The target was the SseB protein N-terminal domain-containing protein from Mycobacteriaceae.

Target sequence: MKVFYSTPFGDTKDGRQKVFLLERDGVRYVPVFRSLDSMKAFYERMNRAAYMVLEGDVKTVMDTNRSIELMRSTGIVIDPCGDDPVEIPPTA

Starting binder sequence: VSPEKLAIIIELLTPFLREIMKDSKAKIYVSFAADPNELNLIAEDTRGRKRYYVVRISRDKDGDLVARLFEILPSGSLKQIGMVLVFN

Modelled complex:
């Protein structure tokens, strides 16, 4: 499944570019999107005026999370504000 | 494209390019092409090795800025490796 997402690569020194994470029941999730339109709607709702856009698949995003020590306990959520959100926990 | 939005685009691209270079101190040089919606970027690591990129800026159907980042391959072809979206 092809998804759009913002970069998980490091914070800038002054926090200018950070991974936007959602939290539910103490577990953090990287938001990913089935379309650019849903991504734009989400970030507009969150008042984020500018962001990186990357394309990949769910497996690639999960593999990237596992490769980063601070992200290993982080899952993904597909279209968190959409009609059919899907959560994938960090151990799935 | 306003200087403020260009600065935002470059600010977002810089950490991404540094990760690609595997060098958190890599320098990013910007020059303008003859086309006002096109930028040339050079990423130079601390050992002086360089990589070359083009940024092409357009507006989407909603009027938002889309800055597409391309790597210039040895063949001369452009490969899109990322994008920055800036709300109007």
């Amino acid at each position: 499944m092809k998804v759009f997402y913002s970069t998980p690569f490091g914070d800038t020194k002054d926090g200018r570019q950070k991974v936007f994470l959602l939290e539910r029941d103490g577990v953090r999730y990287v938001p990913v999107f089935r379309s650019l339109d849903s991504m734009k709607a989400f970030y507009e709702r969150m008042n984020r005026a500018a962001y990186m856009v990357l394309e990949g698949d769910v497996k690639t995003v999960m593999d990237t999370n596992r490769s980063i020590e601070l992200m290993r306990s982080t899952g993904i959520v597909i279209d968190p504000c959409g009609d059919d959100p899907v959560e994938i926990p960090p151990t799935a | 494209v306003s200087p403020e939005k260009l600065a935002i685009i470059i600010e977002l691209l810089t950490p991404f390019l540094r990760e690609i270079m595997k060098d958190s101190k890599a320098k990013i040089y910007v020059s303008f092409a003859a086309d006002p919606n096109e930028l040339n970027l050079i990423a130079e690591d601390t050992r002086g090795r360089k990589r070359y990129y083009v940024v092409r800026i357009s507006r989407d159907k909603d009027g938002d800025l889309v800055a597409r980042l391309f790597e210039i391959l040895p063949s001369g072809s452009l490969k899109q490796i990322g994008m920055v979206l800036v709300f109007n």

Every structure and outcome here reflects a computational prediction of the interface, not a laboratory measurement.

## Variant 1: positions 12 and 85

The starting binder, our first reference, received two changes: leucine 12 to methionine and leucine 85 to phenylalanine. The modelled interface improved. In the binder's first helix, Met12 kept leucine's contacts with target Ala50 and Tyr51 and also reached Met52. In its fifth strand, Phe85 lay against target Lys40 and Tyr51, with a backbone hydrogen bond to Tyr51, just as leucine had. Fuller nonpolar packing at either position may have helped. This became the reference.

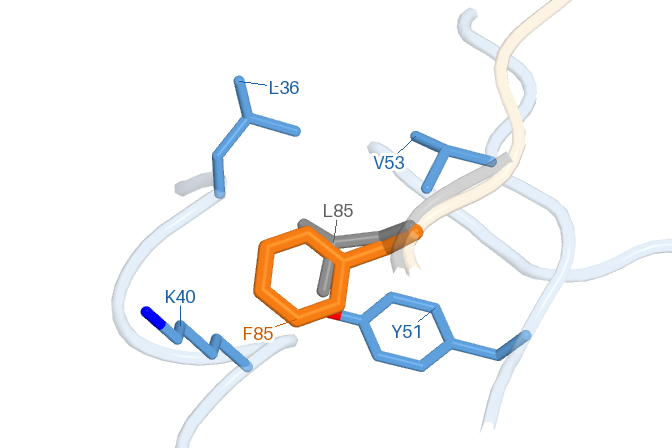
Leucine 85 to phenylalanine, with the old side chain in gray, the new in orange, and target Leu36, Lys40, Tyr51 and Val53 in blue. Here and below, any dashes link polar atoms that lie close in one sampled model; a bond that most other predictions lack is treated as absent in the text.

## Variant 2: positions 1, 75 and 85

Valine 1 to isoleucine, serine 75 to aspartate and phenylalanine 85 to isoleucine left the modelled interface essentially unchanged. Loop positions 1 and 75 had no lasting target contact before or after. Ile85 lost target Lys40 but kept its packing and backbone bond with Tyr51, suggesting that an aromatic ring was not essential there. The reference stayed.

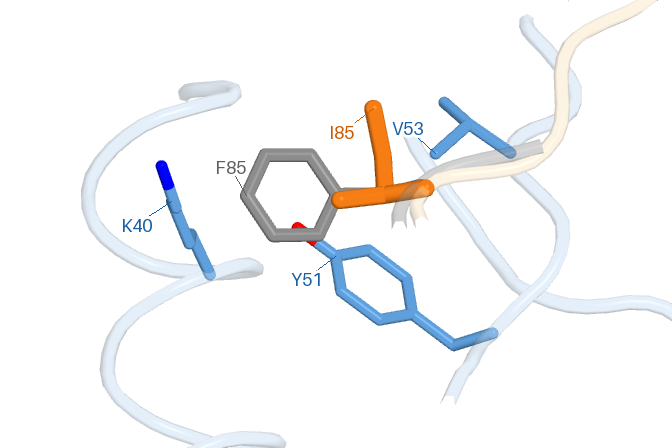
Phenylalanine 85 to isoleucine, beside target Lys40, Tyr51 and Val53.

## Variant 3: positions 13, 16 and 60

With leucine 13 to tyrosine, phenylalanine 16 to alanine and aspartate 60 to threonine, the modelled interface deteriorated sharply. The binder could no longer be placed reliably. In the reference, Leu13 touched target Met52, Phe16 covered target Met52 and Leu54, and Asp60 formed a salt bridge with target Lys40. Crowding, lost hydrophobic cover or the missing charge could each have contributed.

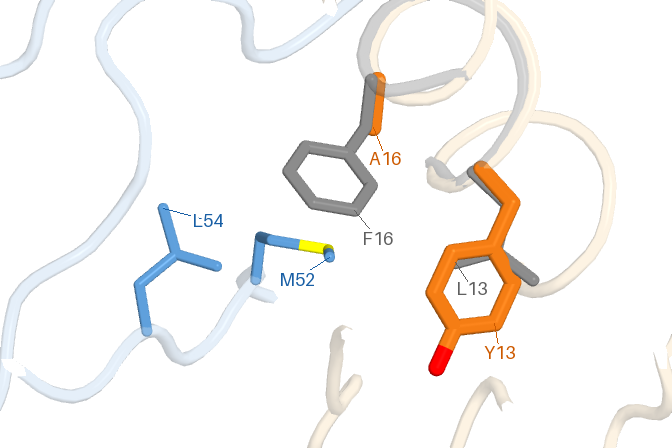
Phenylalanine 16 to alanine and leucine 13 to tyrosine, laid onto the reference pose near target Met52 and Leu54.

## Variant 4: positions 14, 15, 64 and 87

Next came threonine 14 to serine, proline 15 to arginine, aspartate 64 to asparagine and phenylalanine 87 to arginine, and the modelled interface deteriorated. Near the binder's end, Phe87 had nestled among target Lys40, Tyr43, Glu44, Arg48, Ala49 and Tyr51. Arginine kept only the Ala49 packing, while adding hydrogen bonds to target Asn47 and the Arg48 backbone. Binder positions 64 and 62 also lost their salt bridges to target Lys40. These losses may have outweighed the new bonds.

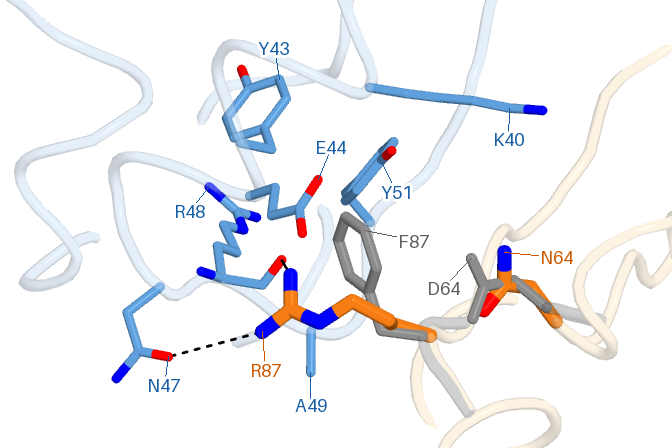
Phenylalanine 87 to arginine and aspartate 64 to asparagine, with target residues including Lys40, Asn47, Arg48 and Ala49.

## Variant 5: positions 12, 15, 54 and 87

This variant combined methionine 12 to leucine, proline 15 to arginine, valine 54 to isoleucine and phenylalanine 87 to tyrosine. It improved the modelled interface and became the reference. Tyr87 retained most of the ring's packing, reached target Lys13, and hydrogen-bonded to target Tyr51 and the backbones of Lys40 and Glu44. Adding a hydroxyl while keeping the ring plausibly helped, though that change was not isolated. Binder Arg15 and Ile54 made no stable target contact, and Leu12 gave up target Met52 as binder Val84 gained it.

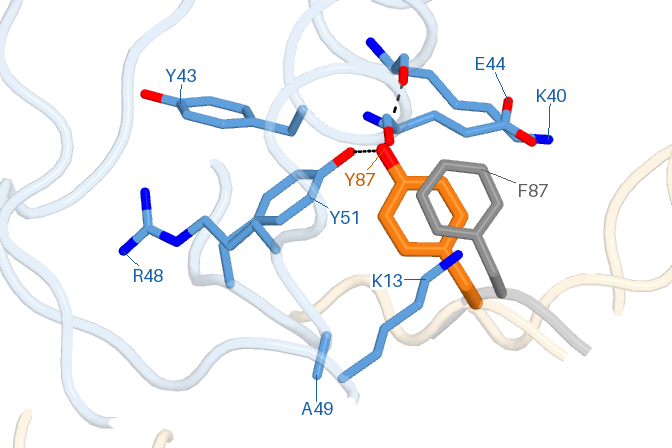
Phenylalanine 87 to tyrosine, among target residues including Lys13, Lys40, Glu44 and Tyr51.

## Variant 6: positions 4, 45 and 80

After glutamate 4 to arginine, aspartate 45 to asparagine and glutamine 80 to lysine, the modelled interface deteriorated greatly. None of these positions had held the target, and Lys80 actually gained a salt bridge to target Glu55. Binder Val84 lost target Met52, and Tyr87 lost target Lys13, but such small differences do not explain so large a decline.

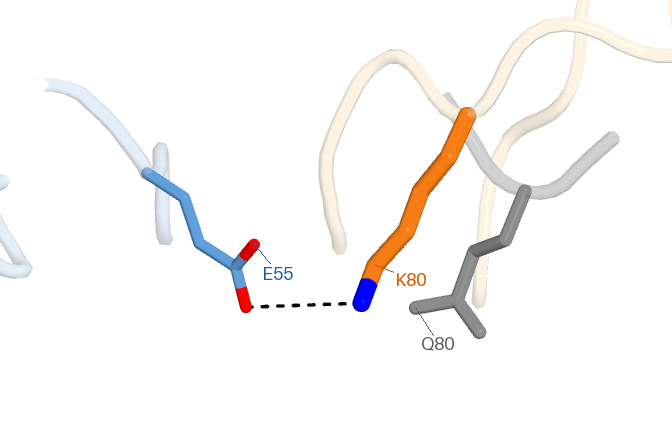
Glutamine 80 to lysine, beside target Glu55.

## Variant 7: positions 29, 68 and 87

Tyrosine 29 to aspartate, arginine 68 to proline and tyrosine 87 to proline together improved the modelled interface. Strand positions 29 and 68 never engaged the target. Pro87 touched only target Lys13 and Ala49, surrendering tyrosine's hydrogen bonds. Meanwhile, binder Leu12 reached target Met52, and binder Arg15 formed a salt bridge with target Asp11. Proline's rigidity might have steadied the binder's tail, but the contacts explain the gain only partly. All three changes entered the new reference.

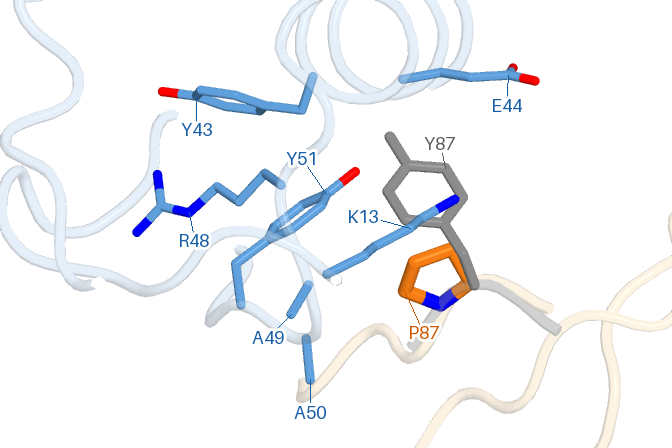
Tyrosine 87 to proline, with target residues including Lys13, Tyr43, Ala49 and Tyr51.

## Variant 8: positions 12 and 61

Here the changes were leucine 12 to tyrosine and lysine 61 to alanine, and the modelled interface deteriorated. Tyr12 hydrogen-bonded to target Asp11 and the Ala50 backbone but lost Met52. In a binder loop, Ala61 dropped lysine's marginal contact with target Asp37. The polar bonds may have been a poor exchange for leucine's hydrophobic fit, although the lost charge could also have mattered.

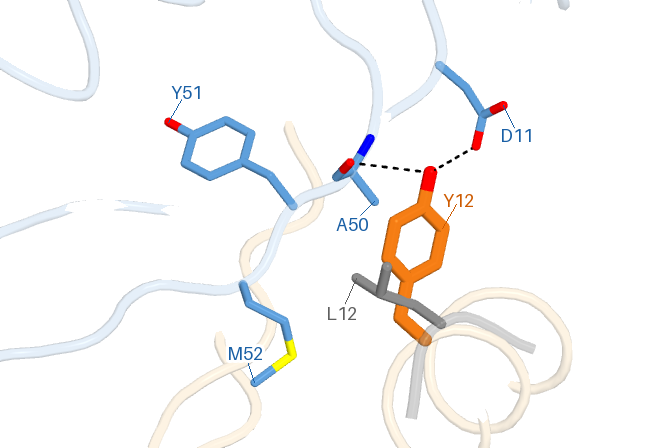
Leucine 12 to tyrosine, near target Asp11, Ala50, Tyr51 and Met52.

## Variant 9: positions 13, 81 and 83

Leucine 13 to valine, isoleucine 81 to arginine and methionine 83 to leucine made the modelled interface deteriorate. Leu83 preserved the packing and backbone bond with target Val53, and Arg81, like isoleucine, only grazed target Leu54. However, the shorter Val13 and its neighbour Leu12 both lost touch with target Met52, so looser helix packing is one possible cause. Binder Asp62 also lost its bridge to target Lys40.

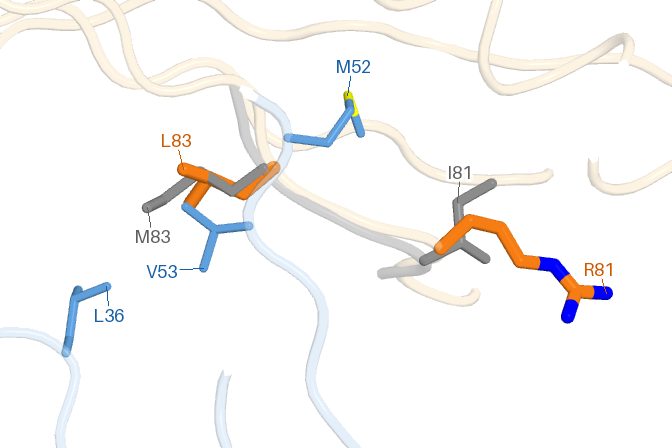
Methionine 83 to leucine and isoleucine 81 to arginine, with target Leu36, Met52 and Val53.

## Variant 10: positions 12 and 85

When leucine 12 to arginine was paired with phenylalanine 85 to tryptophan, the modelled interface deteriorated. Arg12 gained a salt bridge to target Asp11 and a bond to the Ala50 backbone, but left Tyr51 and Met52. Binder Glu11 now sat near the similarly charged target Asp11. Trp85 kept phenylalanine's contacts, while binder Pro87 slipped from target Lys13 and Ala49 to Ala50. Lost packing, repulsion and added bulk were all plausible costs.

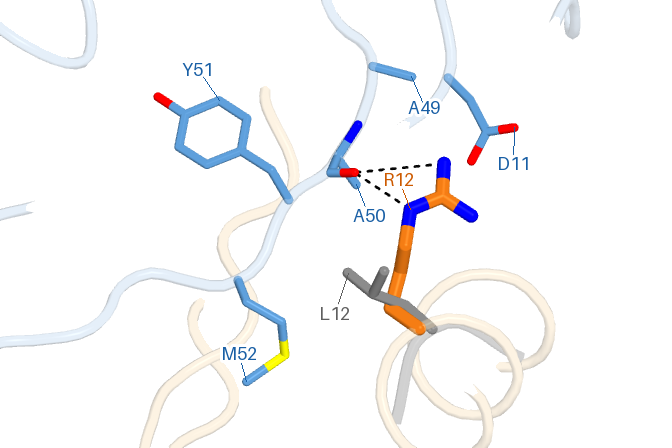
Leucine 12 to arginine, beside target Asp11 and Ala49 through Met52.

## Variant 11: positions 8, 15, 16 and 62

This variant carried isoleucine 8 to proline, arginine 15 to lysine, phenylalanine 16 to serine and aspartate 62 to glutamate. The modelled interface deteriorated. Phe16 had spanned target Thr7, Met52 and Leu54, whereas the small, polar serine reached only Met52. Notice that preserving charge did not preserve the salt bridges: Lys15 lost target Asp11, and Glu62 lost target Lys40. Pro8 may also have disturbed the binder's helix.

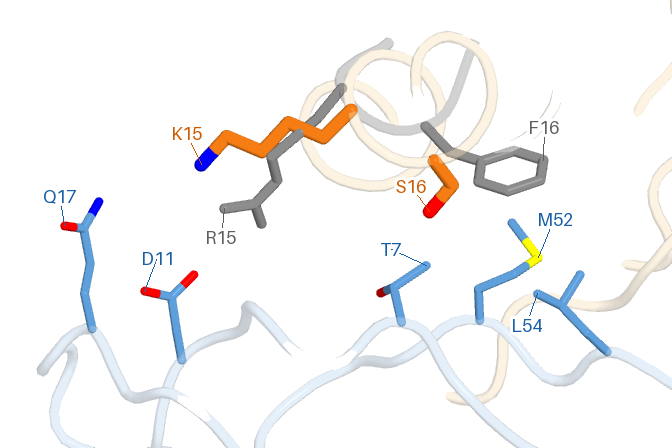
Phenylalanine 16 to serine and arginine 15 to lysine, with target Thr7, Asp11, Gln17, Met52 and Leu54.

## Variant 12: positions 8, 82, 83 and 86

Isoleucine 8 to leucine, glycine 82 to histidine, methionine 83 to leucine and valine 86 to phenylalanine brought a severe deterioration of the modelled interface. No trustworthy arrangement of the complex emerged. In the reference, Gly82 skimmed target Met52, Val53 and Leu54, while Val86 rested against target Ala50. Larger side chains might have obstructed the pairing of the strands, but there were no reliable new contacts to confirm this.

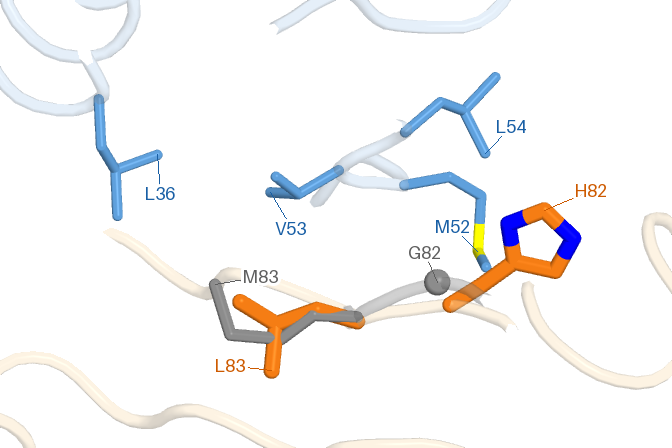
Methionine 83 to leucine and glycine 82 to histidine, with target Leu36, Met52, Val53 and Leu54.

## Variant 13: positions 12, 61, 83 and 85

With leucine 12 to tyrosine, lysine 61 to asparagine, methionine 83 to valine and phenylalanine 85 to valine, the modelled interface deteriorated steeply. Both valines kept their backbone bonds, but Val83 lost its packing against target Val53, and Val85 no longer reached target Lys40. Tyr12 bonded to target Asp11 while losing Tyr51 and Met52, and binder Val86 left target Ala50. Backbone pairing apparently needed side-chain packing around it.

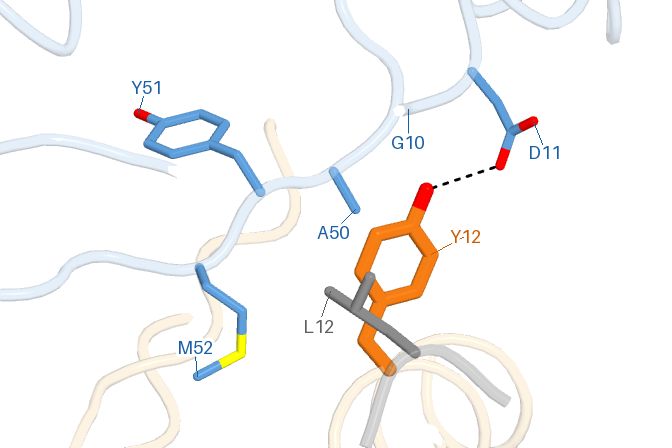
Leucine 12 to tyrosine, near target Gly10, Asp11, Ala50, Tyr51 and Met52.

## Variant 14: positions 64, 86 and 87

Then came aspartate 64 to leucine, valine 86 to methionine and proline 87 to serine. The modelled interface deteriorated badly. Met86 still touched target Ala50, and Ser87 traded proline's packing for hydrogen bonds to target Ala49. Leu64 lost aspartate's faint contact with target Lys40. The whole binder shifted, and its Leu12 and Val84 left target Met52, a rearrangement that cannot be assigned to any single change.

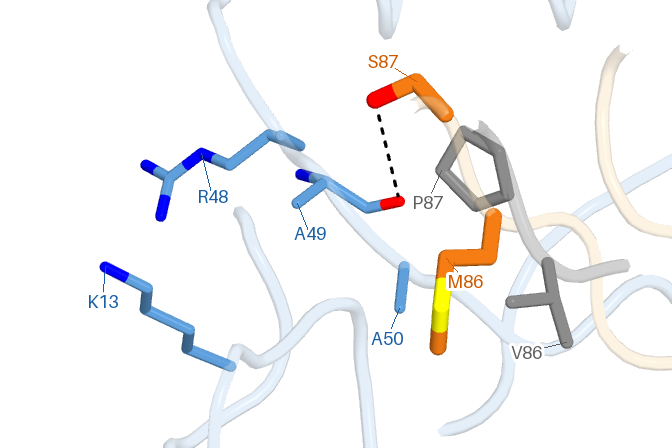
Proline 87 to serine and valine 86 to methionine, beside target Lys13, Arg48, Ala49 and Ala50.

## Variant 15: positions 15, 16, 64 and 87

Arginine 15 to methionine, phenylalanine 16 to glutamine, aspartate 64 to phenylalanine and proline 87 to valine produced a large deterioration in the modelled interface. Phe64 gained packing against target Lys40 and Glu44, and Val87 added a backbone bond to target Ala49. Yet Met15 lost the bridge to target Asp11, and Gln16 put a polar side chain against target Met52 and Leu54. The chemistry of the contacts may have mattered more than their abundance.

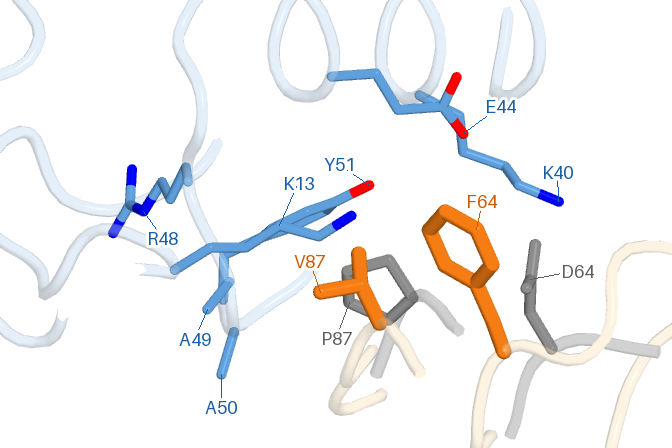
Proline 87 to valine and aspartate 64 to phenylalanine, with target residues including Lys13, Lys40, Glu44 and Ala49.

## Variant 16: positions 19 and 83

Following glutamate 19 to asparagine and methionine 83 to tyrosine, the modelled interface held roughly steady. Tyr83 maintained the backbone bond and packing with target Val53, suggesting room for a ring. Asn19 exchanged a light touch on target Thr7 for one on Ile68. Binder Asp62 lost target Lys40, and Val84 lost target Met52, so neither contact appeared indispensable. The reference was retained.

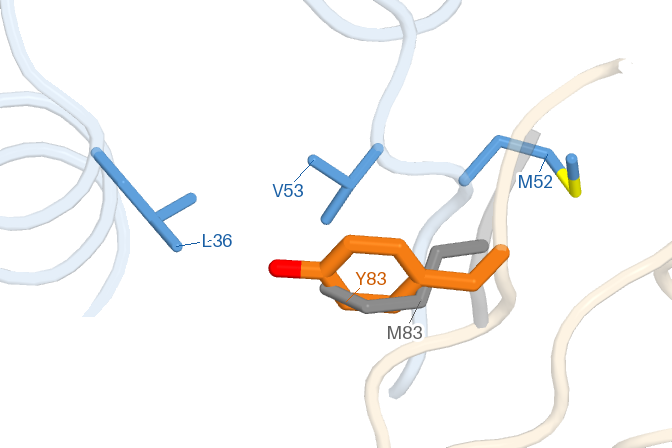
Methionine 83 to tyrosine, beside target Leu36, Met52 and Val53.

The best design overall was variant 7, whose modelled interface was confidently predicted and greatly improved over the start. It carried proline 15 to arginine, tyrosine 29 to aspartate, valine 54 to isoleucine, arginine 68 to proline, leucine 85 to phenylalanine and phenylalanine 87 to proline.

Final binder sequence: VSPEKLAIIIELLTRFLREIMKDSKAKIDVSFAADPNELNLIAEDTRGRKRYYIVRISRDKDGDLVAPLFEILPSGSLKQIGMVFVPN

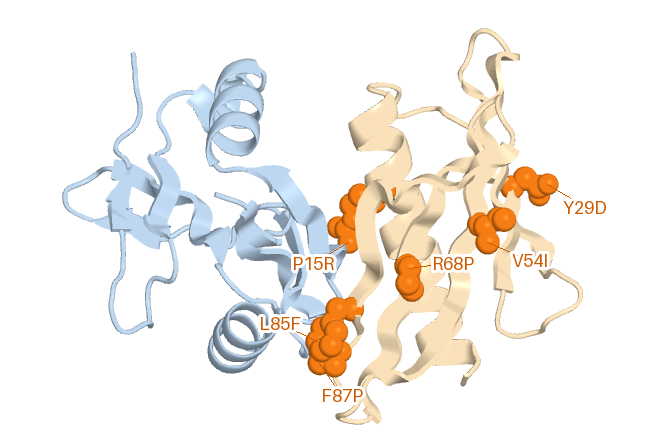
The whole final complex, with the target in pale blue, the binder in pale orange and side chains that differ from the start as orange spheres.

So what did this target want? The predictions favored a binder strand bonded through its backbone at positions 83 and 85 to target Val53 and Tyr51, supported by substantial hydrophobic side chains: methionine or tyrosine at 83, and phenylalanine or isoleucine at 85. Alongside it, they favored Leu12 and Phe16 on the binder's helix, covering the target surface around Met52. At the edges, the best design paired its Arg15 with target Asp11, and its Asp60 and Asp62 with target Lys40. Binder Val86 met target Ala50, and both tyrosine and proline at 87 featured in improvements.

The predictions disfavored variants with small or polar residues at binder position 16, tyrosine or arginine at 12, valines at both 83 and 85, added bulk at 82 and 86, or no acidic residue at 60 or 64. Because changes always came in groups, these preferences remain inferences. Broadly, the predictions favored preserving the hydrophobic fit around the paired strands over trading it for extra polar bonds.